# Fitting a nanobody to the helical face of an Aeropyrum Rhs protein

A tryptophan, set in a helix among leucines, alanines and glutamates, is the most distinctive residue on the surface discussed here. It belongs to the target, an Rhs family protein from Aeropyrum, or possibly one domain of it. The binder was a 126-residue nanobody.

Target: MPGEWLVSDRLQSIKEELKGLEPFSGYVWPLVRAAEKALEEGDVEAAEWLALIAEIRASYARHRAETSRRGRRF

Starting nanobody: QVQLVESGGGLVQAGGSLRLSCAVSGRTDDDTLVGWFRQAPGKEREFVATIVWFEDVTLYADSVKGRFTISRDTAKNMVFLQMNSLKIEDTALYYCAVKSITSSSSPFRPEYYKYWGQGTQVTVSS

Predicted complex (target, then binder):
Amino acid sequence: MPGEWLVSDRLQSIKEELKGLEPFSGYVWPLVRAAEKALEEGDVEAAEWLALIAEIRASYARHRAETSRRGRRF
Amino acid sequence: QVQLVESGGGLVQAGGSLRLSCAVSGRTDDDTLVGWFRQAPGKEREFVATIVWFEDVTLYADSVKGRFTISRDTAKNMVFLQMNSLKIEDTALYYCAVKSITSSSSPFRPEYYKYWGQGTQVTVSS
């Protein structure tokens, strides 16, 4: 199964989203970089797992950006 | 800085279940990753499962998928390993360990985990 290709494609999608979520996306970028390093080392399972975590953190960053735009405080 | 204490090991028949606990004391944050490893006599420590402390995201070794479940209780600072359908080959000293996710290192390698517990023995008999 071409998991390397799927993870790389997933990471590219995450990176495009994160650019639109600054400054709320800062804590997500380290996971993206870690996933990319894992891919460079051939560790596809680690890369897939790190990308999953990055996607989850990105969803939290998206929520924070939306909430901040509405003026809510947490 | 971080201390870990495992408990819940013991003797169980094949097909049985055990629940291991890991009490985590010290500072935890969004980047905290807690893993379970095991070591059988004469073998190297091997990865079993890991969990991201706050996102509740898990990863399992192929040999335990579908049988073991890792979970955490952030209010109690506890991580658990529920082990079902135990096999003789699951016999080992089980350790919990902590690393930072942001280190870009693999979650599978024990040498990347900085803090370790003393271990709890699991023995599965036929």
């Amino acid at each position: 199964m071409p998991g390397e290709w799927l993870v790389s494609d997933r990471l590219q999608s995450i990176k495009e989203e994160l650019k639109g979520l600054e400054p709320f996306s800062g804590y997500v970028w380290p996971l993206v970089r870690a996933a990319e390093k894992a891919l460079e080392e051939g560790d596809v399972e680690a890369a897939e797992w790190l990308a999953l975590i990055a996607e989850i953190r990105a969803s939290y960053a998206r929520h924070r950006a939306e909430t901040s735009r509405r003026g809510r405080r947490f | 800085q971080v201390q870990l204490v495992e408990s819940g090991g013991g003797l169980v028949q094949a097909g049985g279940s055990l629940r291991l606990s890991c009490a985590v004391s010290g500072r935890t944050d969004d980047d905290t990753l807690v893993g379970w490893f095991r070591q059988a006599p004469g073998k190297e420590r091997e990865f079993v499962a890991t969990i991201v402390w706050f996102e509740d995201v898990t990863l399992y070794a192929d040999s335990v998928k579908g049988r073991f479940t890792i979970s955490r209780d952030t209010a109690k600072n506890m991580v658990f390993l529920q082990m079902n359908s135990l096999k003789i080959e699951d016999t080992a000293l089980y350790y919990c360990a902590v690393k930072s996710i942001t280190s870009s290192s693999s979650p599978f390698r024990p040498e990347y985990y900085k803090y370790w517990g003393q271990g709890t023995q699991v023995t599965v008999s036929s």

All structures and binding outcomes below were computed, not measured. Each trial was made on the best design up to that point, called the parent sequence. Substitutions are always in the nanobody, which is numbered straight along its chain rather than by an antibody scheme.

## The CDR loops

Trial 1 changed Glu55 to Leu in CDR2 and Pro107 to Ile in CDR3. The starting nanobody could not be placed confidently on the target, so neither old residue had known partners. The predicted effect on binding was a reduction. The variant also lacked a reliable placement, leaving no contacts to explain the drop.

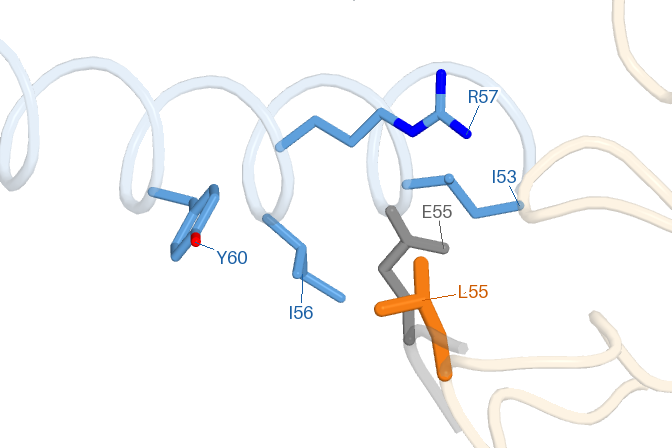
Glu55 to Leu with target Ile53, Ile56, Arg57 and Tyr60; in close-ups the old side chain is gray, the new one orange and the target's residues blue. In every panel, a dashed line is a polar contact in that particular model; a bond that most other predictions lack is treated as absent in the text.

Trial 2 paired Glu55 to Gln, which removed a charge, with Phe108 to Ile, which removed an aromatic ring from CDR3. Predicted binding stayed about where it was, and the complex remained uncertain.

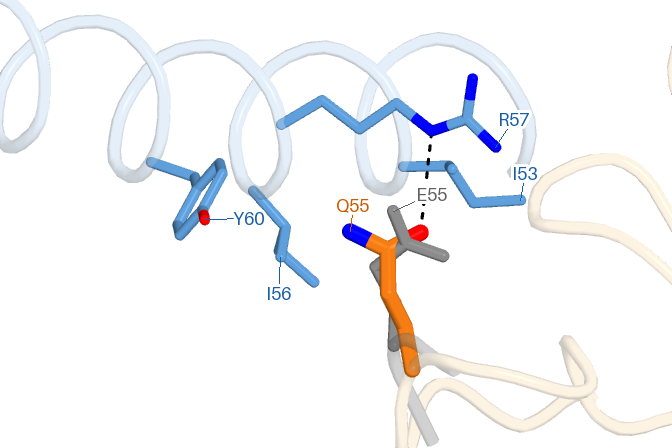
Glu55 to Gln, shown with target Ile53, Ile56, Arg57 and Tyr60.

Trial 3 changed Leu33 to Ile in CDR1, moving the side chain's branch closer to the backbone. Judged against the parent sequence, this conferred essentially no change in modelled binding. No dependable contacts emerged.

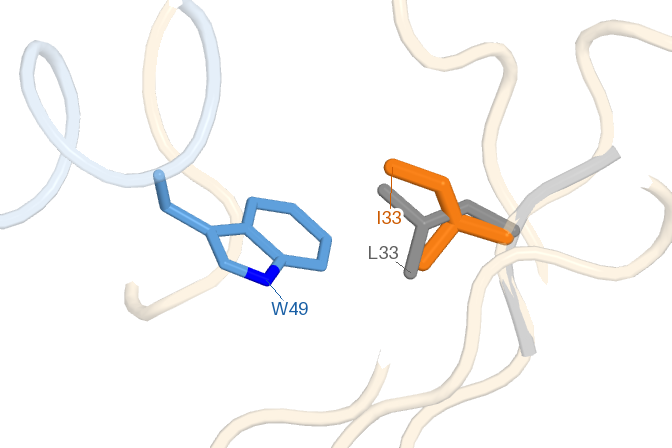
Leu33 to Ile, shown with target Trp49.

Trial 4 combined Leu59 to Phe in CDR2 with Ser106 to Asp in CDR3. Once both were made, the predicted interaction was undermined. Without a credible pose, neither the larger ring nor the new charge could be singled out.

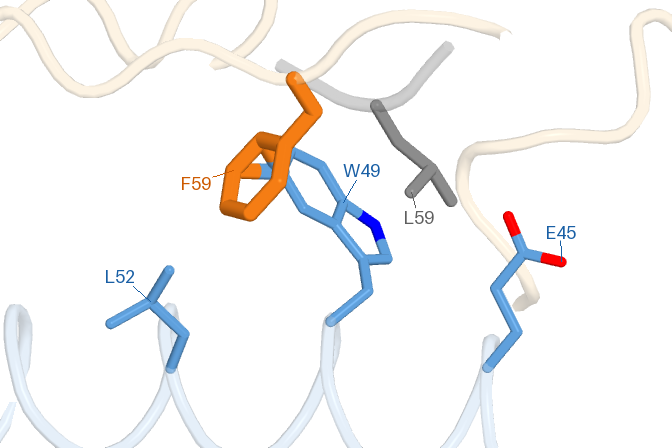
Leu59 to Phe, shown with target Glu45, Trp49 and Leu52.

Trial 5 shortened a CDR3 side chain by one carbon, Ile101 to Val. Under this variant, the computed interaction was about unaffected. With the pose still unsettled, that said little about the ideal size there.

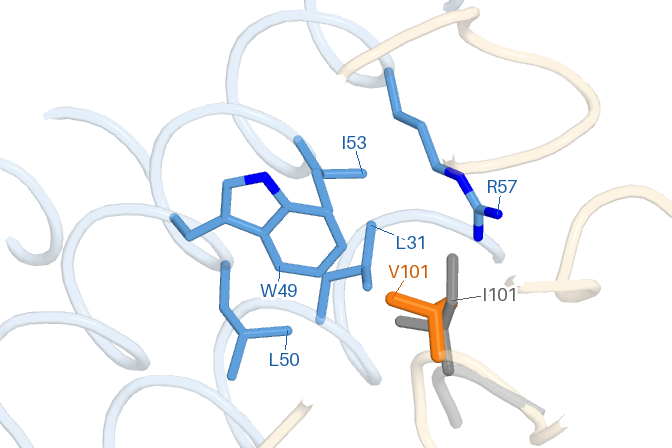
Ile101 to Val, shown with target Leu31, Trp49, Leu50, Ile53 and Arg57.

Trial 6 changed Ile101 to Glu and Ser104 to Tyr, adding charge and bulk to CDR3. If tested, the pair would be expected to come out behind the parent sequence. No trustworthy structure showed why.

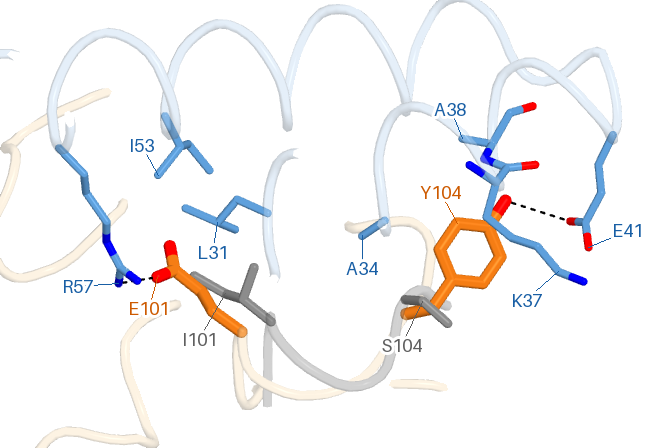
Ser104 to Tyr and Ile101 to Glu, shown with target Leu31, Ala34, Lys37, Ala38, Glu41, Ile53 and Arg57.

Trial 7 made Ser106 to Thr and Phe108 to Leu, keeping the hydroxyl at one position and the hydrophobic character at the other. The effect on predicted binding was roughly neutral, and the nanobody's position stayed in doubt.

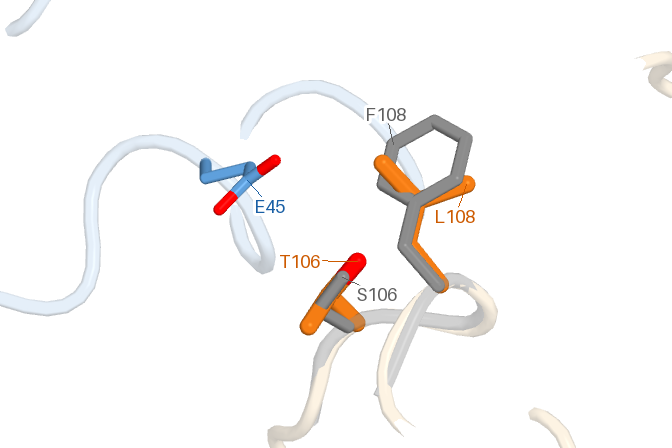
Ser106 to Thr and Phe108 to Leu near target Glu45, with the old binder laid onto the new pose.

Trial 8 combined Glu55 to Ala with Ile101 to Gln. Modelled binding went down, again without a reliable pose. Both polar replacements of Ile101 had lost ground while Val had not, which suggested a hydrophobic preference, although each came with a second substitution.

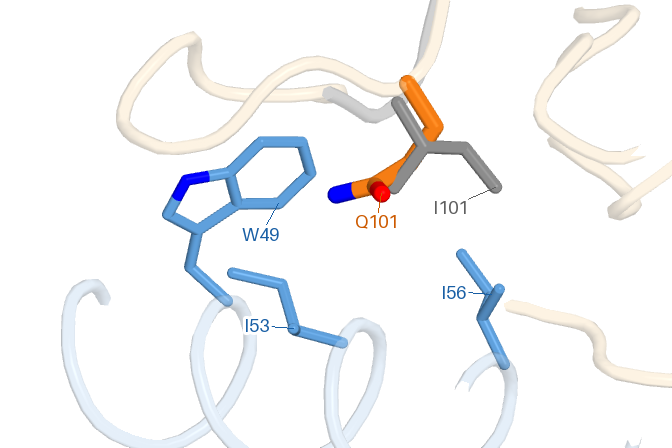
Ile101 to Gln near target Trp49, Ile53 and Ile56, with the old binder laid onto the new pose.

Trial 9 changed Asp31 to Leu in CDR1 and Ser106 to Tyr. Against the parent sequence, the pair conferred diminished predicted binding. The structure was too uncertain to offer a reason, and the starting nanobody remained the parent sequence.

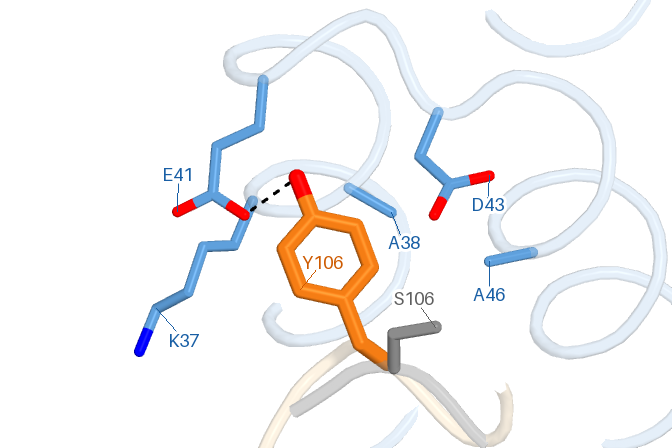
Ser106 to Tyr, shown with target Lys37, Ala38, Glu41, Asp43 and Ala46.

## CDR3 and the target's acidic patch

Trial 10 changed Ser105 to Gly and Phe108 to Arg, neither old residue having established contacts. With both made, the predicted interaction was greatly strengthened, and this became the parent sequence.

The complex now had a confident pose. Arg108 formed salt bridges with the target's Asp43, in a loop, and Glu45, in the following helix, and also lay against Glu45. Gly105 only brushed target Ala34, Lys37, Ala38, Glu41 and Leu50. Arginine plausibly supplied a complementary charge that Phe, Ile and Leu could not, while glycine may have let the loop settle close to the surface. Neither was tried alone, so the credit belonged to the pair.

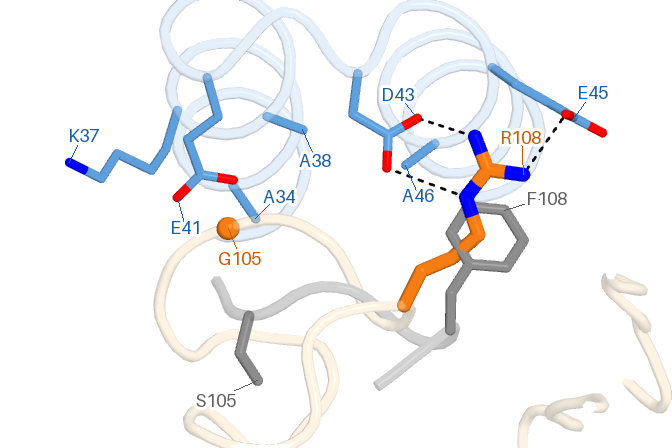
Phe108 to Arg and Ser105 to Gly, shown with target Ala34, Lys37, Ala38, Glu41, Asp43, Glu45 and Ala46.

## Around target Trp49 and Glu41

Trial 11 changed Leu33 to Tyr and, in CDR3, Tyr112 to Leu. Leu33 had rested against target Trp49, while Tyr112 had both packed against and hydrogen-bonded to target Glu41. Under this variant, the modelled interaction was strongly disfavoured.

Tyr33 lay against target Leu50 instead, and Leu112, having no hydroxyl to offer, kept no steady contact. The nanobody's Ile101 also lost target Leu50 and Ile53, and its Pro107 lost target Ala46. The larger ring at 33 may have displaced CDR3, or the loop may have slipped without its Tyr112 anchor.

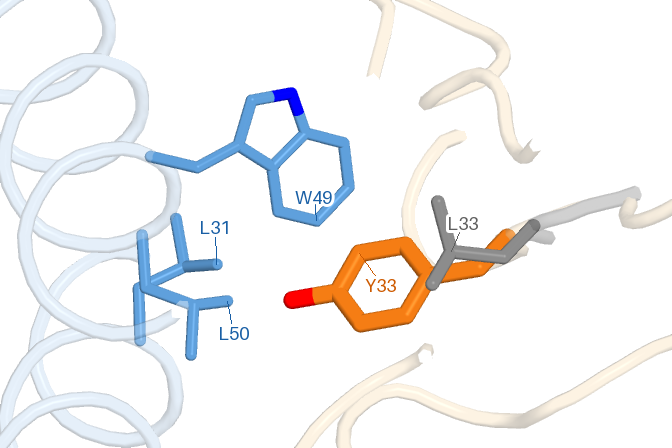
Leu33 to Tyr, shown with target Leu31, Trp49 and Leu50.

Trial 12 made Ser103 to Trp, Gly105 to Asn and Arg108 to Leu, all in CDR3. Ser103 had grazed target Ala34, Gly105 had skimmed the surface around it, and Arg108 had bridged target Asp43 and Glu45. In a test, this variant would be expected to fall far behind the parent sequence.

The confident pose disappeared. Leucine cannot form salt bridges, and larger residues at 103 and 105 may have crowded the target helix, but these effects could not be separated.

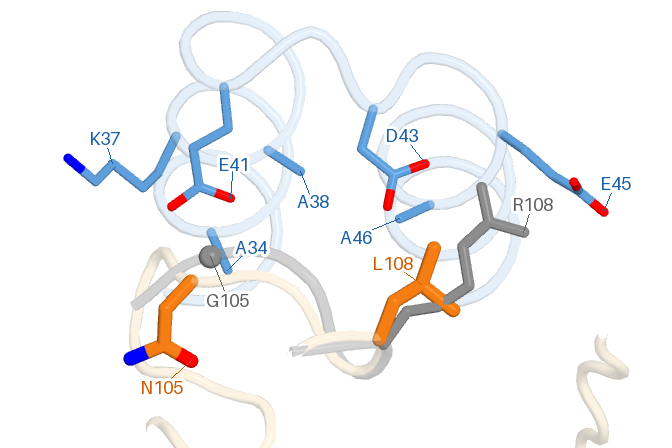
Arg108 to Leu and Gly105 to Asn near target Ala34, Lys37, Ala38, Glu41, Asp43, Glu45 and Ala46, with the variant laid onto the earlier design's pose.

Trial 13 changed Pro107 to Val and Arg109 to Trp. Pro107 had sat against target Ala46 and Trp49, and Arg109 had lain along target Glu41 in a salt bridge. The effect on computed binding was a large reduction.

Val107 kept only Trp49, and Trp109 found no steady partner. The nanobody's Ser106 and Tyr112 lost their hydrogen bonds to Glu41, and Ser106 no longer packed against target Asp43. A new contact between nanobody Glu55 and target Ile56 did not compensate. Removing the charge, the proline's backbone constraint, or both probably unsettled the polar network around Glu41. The trial 10 design remained the parent sequence.

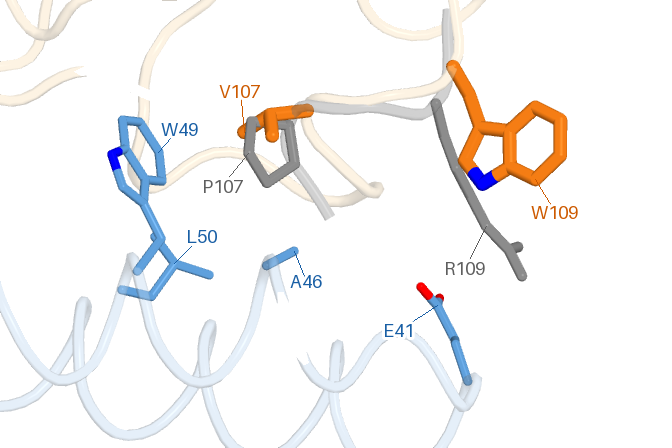
Pro107 to Val and Arg109 to Trp, shown with target Glu41, Ala46, Trp49 and Leu50.

## CDR1, CDR2 and the helix running to target Arg57

Trial 14 brought back Leu33 to Ile, together with Phe54 to Leu and Asp56 to Gly in CDR2. Leu33 had touched target Trp49, while the other two had no steady contacts. Predicted binding went up, and all three substitutions were carried forward.

Ile33 still met Trp49, Leu54 just reached target Arg57, and Gly56 made no lasting contact. These small differences did not explain the gain. Ile33 alone had been neutral in trial 3, but in a background with no reliable pose, so it could not be ruled out here.

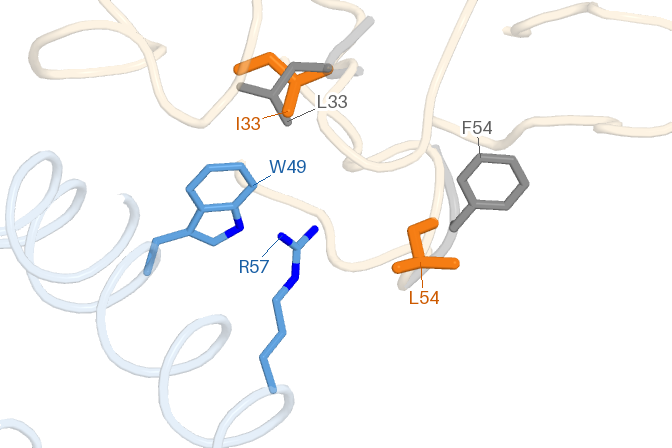
Leu33 to Ile and Phe54 to Leu, shown with target Trp49 and Arg57.

Trial 15 changed only Glu55 to Met. The glutamate had lain against target Arg57 and formed a salt bridge with it. Judged against the parent sequence, the substitution conferred improved modelled binding, and it was kept.

Met55 packed against target Ile53 and Ile56. The nanobody's Thr102 gained contact with target Leu31, while its Ile33 lost Trp49 and its Val52 lost Ile53. Covering the isoleucines with a flexible, nonpolar chain was probably worth more than a salt bridge competing with water. That did not establish that any nonpolar residue would do: Leu and Ala had appeared here in losing variants, although with other substitutions and no settled pose.

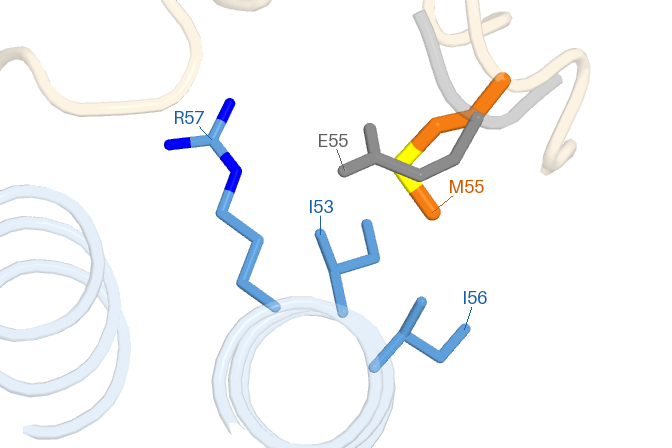
Glu55 to Met, shown with target Ile53, Ile56 and Arg57.

## CDR3 beside target Asp43

Trial 16 changed only Ser106 to Gly. The serine had hydrogen-bonded to and packed against target Asp43, and had made a backbone hydrogen bond with target Glu41. Once it was replaced, the predicted interaction was severely undermined, so Ser106 stayed.

Gly106 held no steady contact, and nanobody Ile33 returning to target Trp49 did not make up for it. Even the backbone bond was lost, suggesting that serine both supplied a hydroxyl and helped hold the loop's shape.

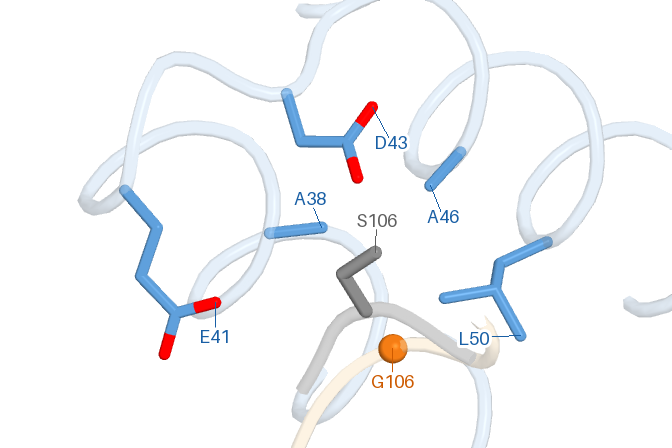
Ser106 to Gly, shown with target Ala38, Glu41, Asp43, Ala46 and Leu50.

## The whole interface

The best design overall came from trial 15, with a confident modelled interface and far better predicted binding than the start. It carried Leu33 to Ile, Phe54 to Leu, Glu55 to Met, Asp56 to Gly, Ser105 to Gly and Phe108 to Arg.

Final nanobody: QVQLVESGGGLVQAGGSLRLSCAVSGRTDDDTIVGWFRQAPGKEREFVATIVWLMGVTLYADSVKGRFTISRDTAKNMVFLQMNSLKIEDTALYYCAVKSITSSGSPRRPEYYKYWGQGTQVTVSS

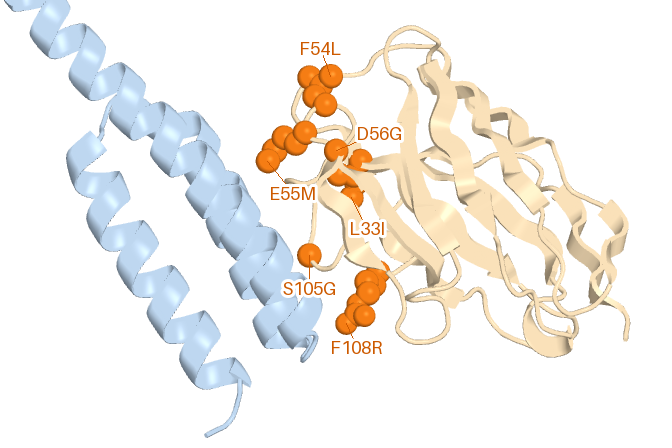
The final complex, with the target pale blue, the binder pale orange and side chains that differ from the start as orange spheres.

The predictions favoured nonpolar cover for the target's hydrophobic helical face. Target Trp49 was surrounded by nanobody Thr50, Val52, Val57, Leu59, Ile101 and Pro107, with a backbone hydrogen bond to Thr58. Ile101 also reached target Leu31, Leu50 and Ile53, Thr102 covered target Pro30 and Leu31, and Met55 covered target Ile53 and Ile56. At the edge, target Arg57 formed a salt bridge with nanobody Asp31 and a backbone hydrogen bond with Asp30.

At the acidic patch, they favoured positive charges and hydrogen-bond donors: nanobody Arg108 for target Asp43 and Glu45, Arg109 and Tyr112 for Glu41, and Ser106 for Glu41 and Asp43. Framework Lys65 added a salt bridge to Glu45, while nearby framework Asp62 posed a possible repulsion that was never tested.

The clearest thing to avoid was stripping the side chain from nanobody Ser106. On the less certain evidence of combined substitutions, the predictions also argued against nonpolar replacements for Arg108, Arg109 or Tyr112, polar residues at 101, loss of Pro107, and added bulk at 33 or 103 to 105.